Designing a minibinder against a DUF2795 domain-containing protein from Saccharothrix

The starting design is a helical minibinder of 94 residues that lays its first two helices against a mostly helical face of the target. All structures here are computed, and every change in binding is a prediction, not a measurement.

Target sequence: MPEPTVRDHLRDCLAEVAFPASRNTLLDAAIGHGDPTAVQALREIPKRDYADLSAVFAAVSAEDPGA

Starting design: SPREEAREYARILLRLAKDFERRAEELPEVDEDDVELAKRIIDAFVYQLRQKGLSEEARKIEREASSEISRALRRSGNAAEVFRAVIEILENYL

The predicted pose of the binder on its target:
């Protein structure tokens, strides 16, 4: 089976998050899931509010294009 | 039971803390973001303890974490030591 992508990890951890959400709210959600891949990706994005999951994906891709 | 649920959550957070301890060992310097993450892991646990009605346990963990994380920073300035403090706290709860 293929390995989950960073985007897959984020989708799973952030599925219940109410947007708009701050970077720290997203980070806390990933911590609660115990998902180090999601936590690391979210630590690297700018500390700002994100309008939706797509905005989070865009920010993560900008920090790590190979993800 | 609330305590069994708390222990299961502690195991989830413990795996996370161990992963970041290993990552921090590859970097010799303390990063403010690692200290913040270590504190947030403990805060997540404290919050869950309170949600489960274990407020006295939450207060105890909160005090232990404040003391042990500060001590780890004074002794070494290595982020791995900060995550190790979190690991010890969670392991003692189990």
């Amino acid at each position: 089976m293929p390995e989950p992508t960073v985007r897959d990890h984020l989708r799973d951890c952030l599925a219940e998050v109410a947007f708009p959400a701050s970077r720290n709210t997203l980070l806390d959600a990933a911590i609660g899931h115990g998902d180090p891949t999601a936590v690391q990706a979210l630590r690297e994005i700018p500390k700002r509010d994100y309008a939706d999951l797509s905005a989070v994906f865009a920010a993560v891709s900008a920090e790590d294009p190979g993800a | 039971s609330p305590r069994e649920e708390a222990r299961e959550y502690a195991r989830i957070l413990l795996r996370l803390a161990k992963d970041f301890e290993r990552r921090a060992e590859e970097l010799p310097e303390v990063d403010e973001d690692d200290v913040e993450l270590a504190k947030r892991i403990i805060d997540a646990f404290v919050y869950q303890l309170r949600q489960k009605g274990l407020s006295e346990e939450a207060r105890k963990i909160e005090r232990e974490a404040s003391s042990e994380i500060s001590r780890a920073l004074r002794r070494s300035g290595n982020a791995a030591e900060v995550f190790r403090a979190v690991i010890e706290i969670l392991e003692n709860y189990l």

From helix 1, the binder's Y9, L13, L16, D19 and F20 cover a patch formed by target I31, G32, G34, P36, V39 and Q40. From helix 2, L37 rests against target I31, V39 and R43. Around it, binder D34, E36 and R40 form salt bridges with target R43, K47 and D28, respectively, and the backbone of binder D33 hydrogen-bonds to target R43. Each variant mutates the current lead, initially the starting design, and is compared with it.

1. What do L16G and L37Q do to the complex? Prediction: The variant ranks far worse and cannot be placed reliably on the target. Both leucines cover target I31 and V39 in the lead. Glycine removes one side chain and glutamine makes the other polar, which probably strips away much of the hydrophobic contact.

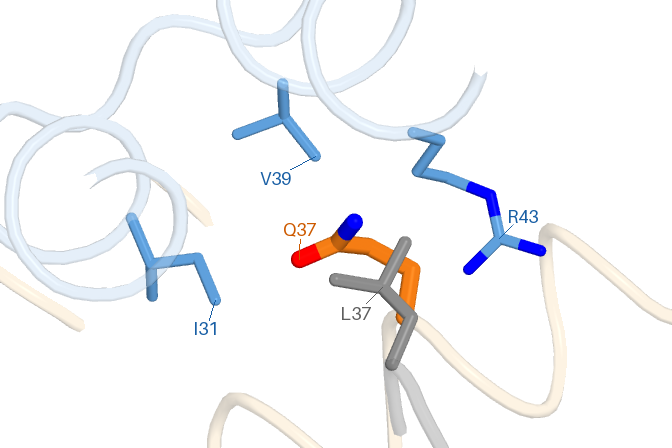
L37Q near target I31, V39 and R43, with the old side chain in gray, the new one in orange and target residues in blue. In every panel, a dashed line is a polar contact in that particular model; the text counts only contacts that most of the models share.

2. How does the binder fare with L16F and R23Y, both in helix 1? Prediction: It comes out far behind, with no dependable binding position. Binder L16 normally fits against target I31, G34, P36 and V39, while binder R23 only grazes P36 and Q40. A rigid ring may suit the leucine's site poorly, though the two mutations cannot be separated.

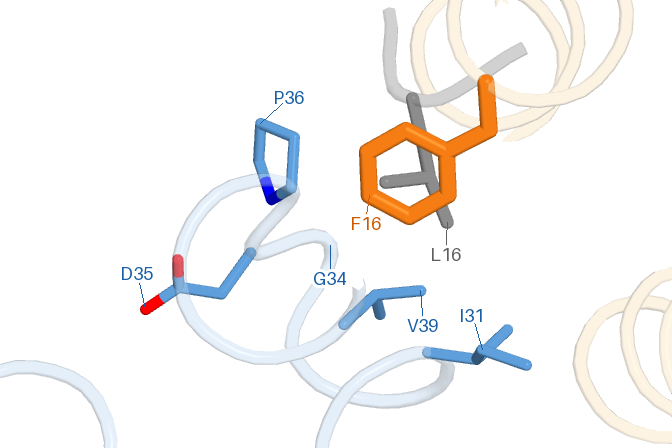
L16F beside target I31, G34, D35, P36 and V39.

3. What follows from L37I and I41F in helix 2? Prediction: Predicted affinity falls sharply. Binder I37 keeps target R43 but loses I31 and V39, while F41 presses on I31, which the old isoleucine only brushed. The binder shifts, and its L13 and L16 come off target I31. The new ring may be displacing them.

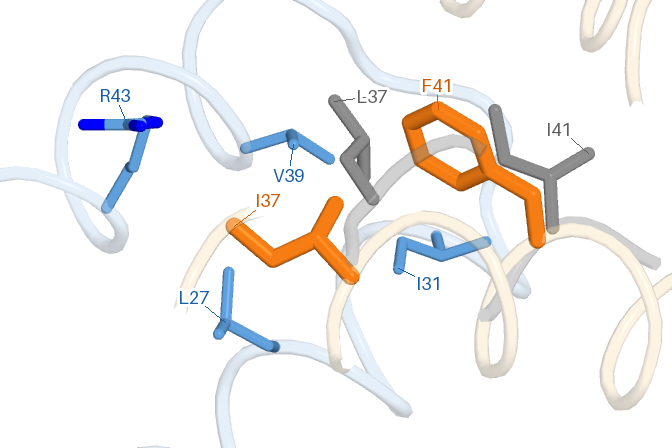
L37I and I41F with target L27, I31, V39 and R43.

4. What about A44R in helix 2 with S66R in helix 3? Prediction: This variant ranks better and becomes the current lead. Where alanine hardly reached target I31, binder R44 lies against I31 and D28 and forms a salt bridge with D28. Position 66 stays off the interface, so R44 is the likelier contributor.

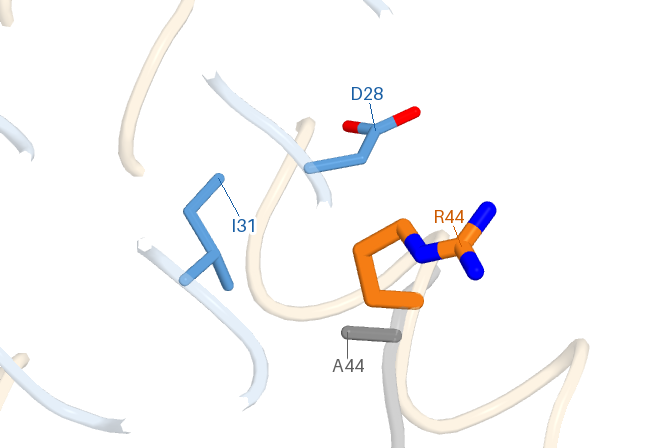
A44R next to target D28 and I31.

5. How do L16Q and the loop mutation D31E compare? Prediction: The pair is predicted to bind worse. Binder Q16 hydrogen-bonds to the backbone of target I31 but gives up P36 and V39, and binder L37 loses I31. Binder E31 drops the aspartate's faint contact with target R43. The hydrogen bond seems a poor trade for nonpolar coverage.

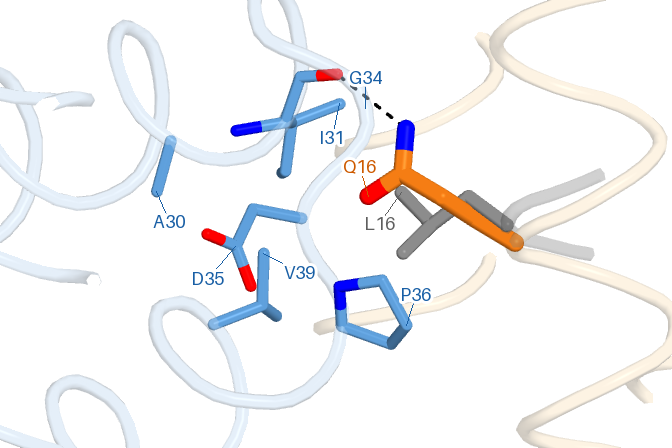
L16Q among target A30, I31, G34, D35, P36 and V39.

6. What is the effect of D19Q with L37Y? Prediction: The mutations are predicted to destabilize the complex greatly. Binder Q19 retains target P36, but Y37 trades target V39 for L27. Helix 1 contacts also rearrange, with L13 losing target I31 and L16 losing target G34. The tyrosine may be unsettling the fit of its neighbors.

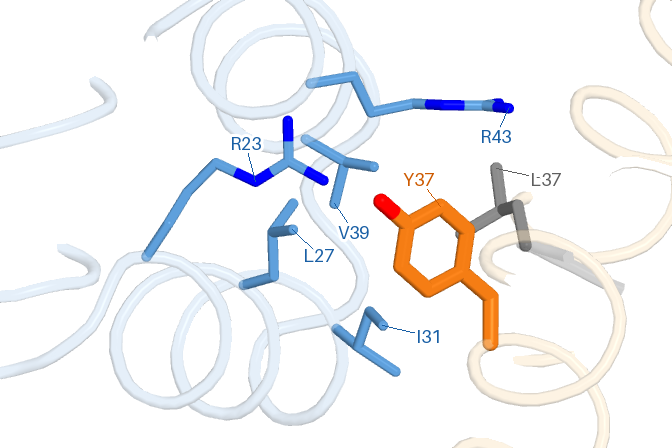
L37Y with target R23, L27, I31, V39 and R43.

7. Where do L37I and R44A leave the design? Prediction: It comes out behind. Binder I37 holds target V39 and R43 but misses I31, and A44 gives up the D28 salt bridge and most contact with I31. Binder D33 also loses its hydrogen bond to target R43. Both mutations uncover I31, a plausible cause.

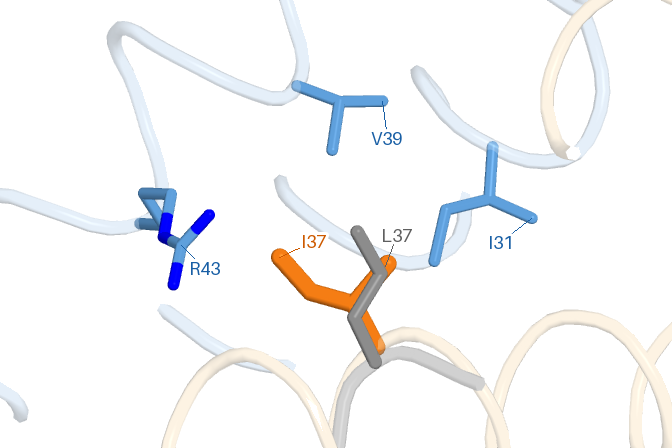
L37I facing target I31, V39 and R43.

8. What happens with Y9M in helix 1 and A79S in helix 4? Prediction: Predicted affinity rises, and this becomes the current lead. Binder M9 only skims target G32, where tyrosine rested, and position 79 remains away from the target. Binder R44 even loses its salt bridge to target D28. The contacts do not explain the gain.

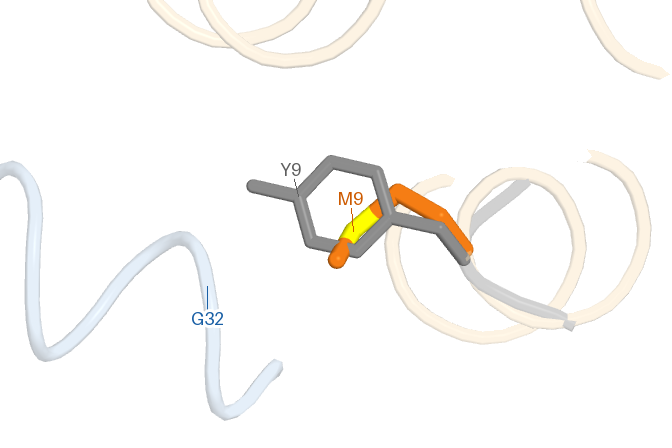
Y9M beside target G32.

9. How does helix 2 respond to L37K and I41M? Prediction: The variant ranks far worse, and its position on the target is uncertain. Lysine would put a positive charge by target I31, V39 and the already positive R43, where leucine sat. That looks more damaging than replacing binder I41, which only brushes I31, but neither mutation is tested alone.

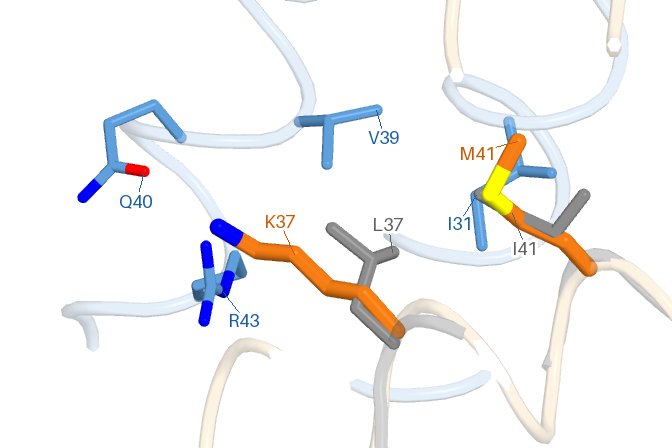
L37K and I41M, laid onto the earlier design's pose, with target I31, V39, Q40 and R43.

10. What comes of Y47R in helix 2 and N78R in a loop? Prediction: The variant comes out ahead and is carried forward as the current lead. Neither original residue has lasting contact with the target. Binder R47 now just reaches target D28, while R78 stays clear. Added positive charge may suit this acidic target, but the contacts offer little explanation.

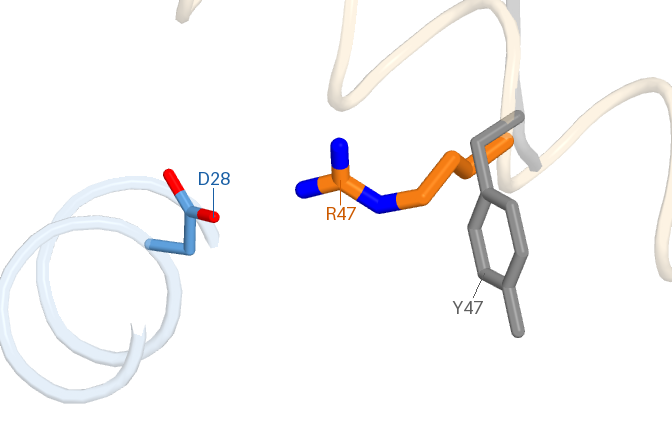
Y47R near target D28.

11. How do M9I and D34P rank? Prediction: Far worse than the current lead. Binder I9 loses the light touch on target G32, and P34 cannot keep the salt bridge to target R43. Binder D33 loses its hydrogen bond to R43 too, and binder R40 loses its bridge to target D28 and nears positive target R23. Proline may disturb the start of helix 2 besides removing a charge.

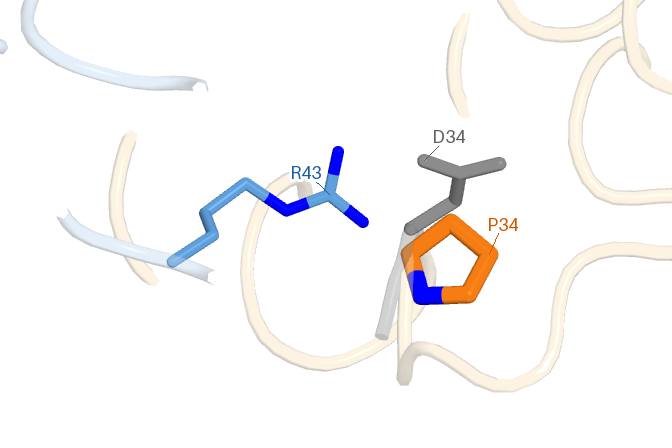
D34P next to target R43.

12. What do D19N and L37F bring? Prediction: The ranking is about level, so the lead stays. Binder N19 still meets target P36, and F37 keeps the leucine's partners, target I31, V39 and R43. Binder D33 gains a salt bridge to R43, while binder R40 loses I31. A ring apparently fits here if it preserves the leucine's contacts.

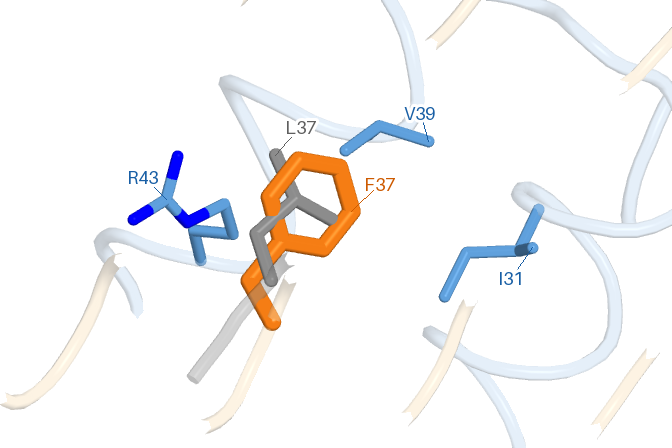
L37F against target I31, V39 and R43.

13. What is the result of R23L with D34Q? Prediction: Predicted affinity falls. Binder L23 loses the arginine's glancing contacts with target P36, T37 and Q40, and binder F20 also leaves Q40. Neutral Q34 only grazes target R43, so the missing salt bridge is a likely cost.

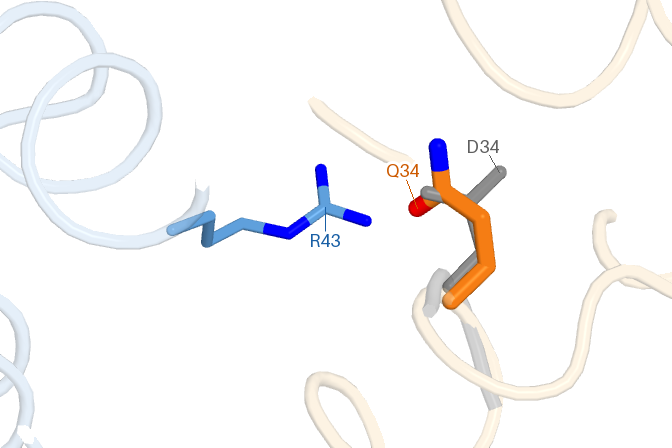
D34Q beside target R43.

14. How does helix 1 take L16M and R23Q? Prediction: The variant is predicted to bind far worse. Binder M16 keeps target I31, G34 and P36 but misses V39. Binder Q23 turns a faint contact with target Q40 into a hydrogen bond, while binder E36 loses its bridge to target K47. Position 16 may need leucine's branched shape as well as its nonpolar character.

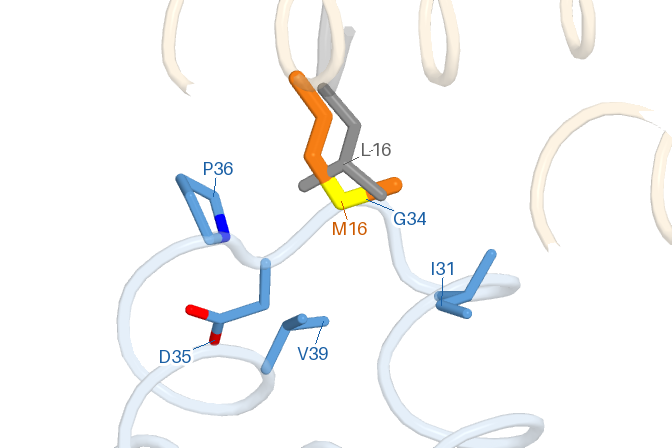
L16M with target I31, G34, D35, P36 and V39.

15. What about L13F together with R23Y? Prediction: The design ranks worse. Binder F13 meets target I31 as leucine did, Y23 settles on target P36, which arginine only skimmed, and binder R44 gains a hydrogen bond to the backbone of target D28. These contacts do not account for the decline.

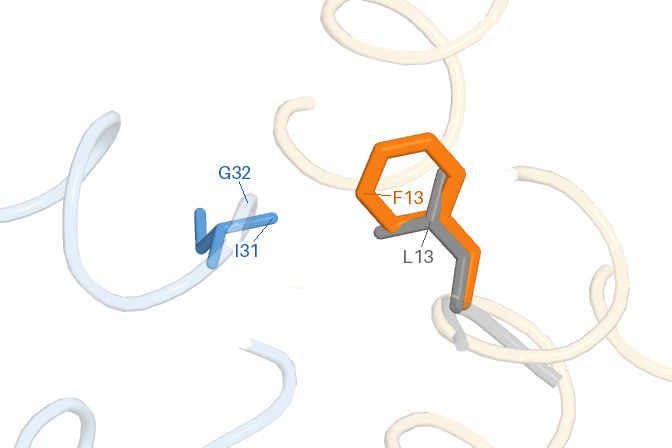
L13F near target I31 and G32.

16. What do R40N and R44T change? Prediction: They are predicted to destabilize the complex. Binder R40 lies along target N24, L27 and I31 and pairs with D28, whereas N40 only brushes L27 and I31. Binder T44 keeps target I31 but loses G32. The shorter, neutral side chains probably lack the reach and charge this edge favors.

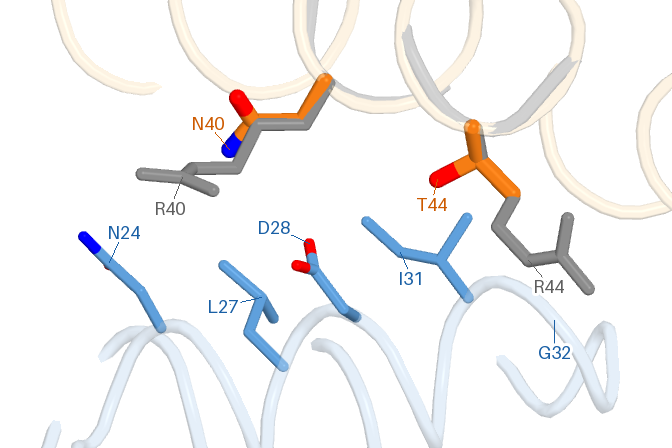
R40N and R44T with target N24, L27, D28, I31 and G32.

17. How do L16N and I41L fare? Prediction: The variant comes out far behind. Binder N16 hydrogen-bonds to the backbone of target I31 and D35, but of the leucine's packing partners it keeps only G34. Binder L41 makes fuller contact with target I31, while binder L13 loses it. Again, polar bonds seem unable to replace the leucine's fit.

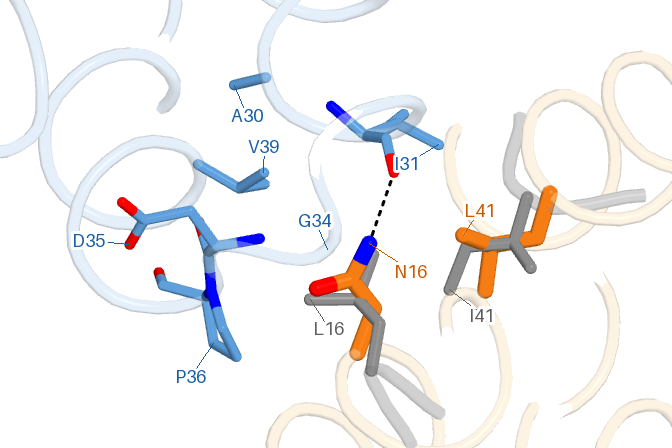
L16N and I41L with target A30, I31, G34, D35, P36 and V39.

The best design overall is variant 10, which carries Y9M, A44R, Y47R, S66R, N78R and A79S. It ranks far better than the start, and its interface is predicted with confidence.

Final design: SPREEAREMARILLRLAKDFERRAEELPEVDEDDVELAKRIIDRFVRQLRQKGLSEEARKIEREARSEISRALRRSGRSAEVFRAVIEILENYL

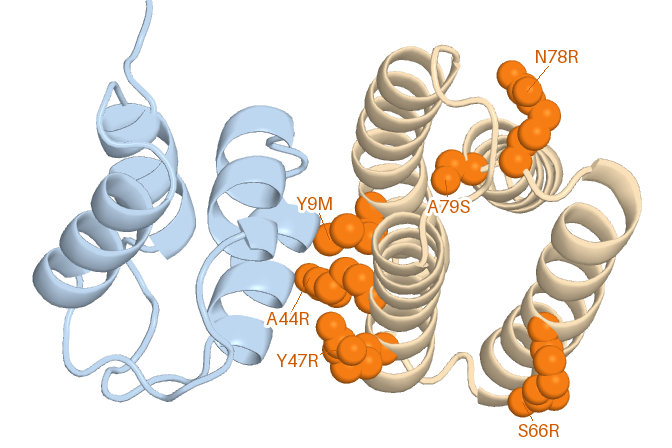
The final complex, with the target in pale blue, the binder in pale orange and side chains that differ from the start as orange spheres.

What does this target want from a binder? The predictions favor nonpolar cover over target I31, P36 and V39, supplied by binder L13, L16, F20 and L37. Every variant replacing L16 loses contact with V39 or has no reliable pose, and all rank lower. Position 37 favors leucine, with phenylalanine tolerated alongside D19N.

Around that core, the predictions favor acidic binder residues at 34 and 36, facing target R43 and K47, and arginine at 40, facing target D28. Arginine at 44 adds cover over target I31, though its salt bridge does not persist. They disfavor variants with polar or charged residues at 16 or 37, no negative charge at 34, or replacements for I41 or R23 in the binder. Since all mutations come in pairs, these preferences for individual positions remain inferences.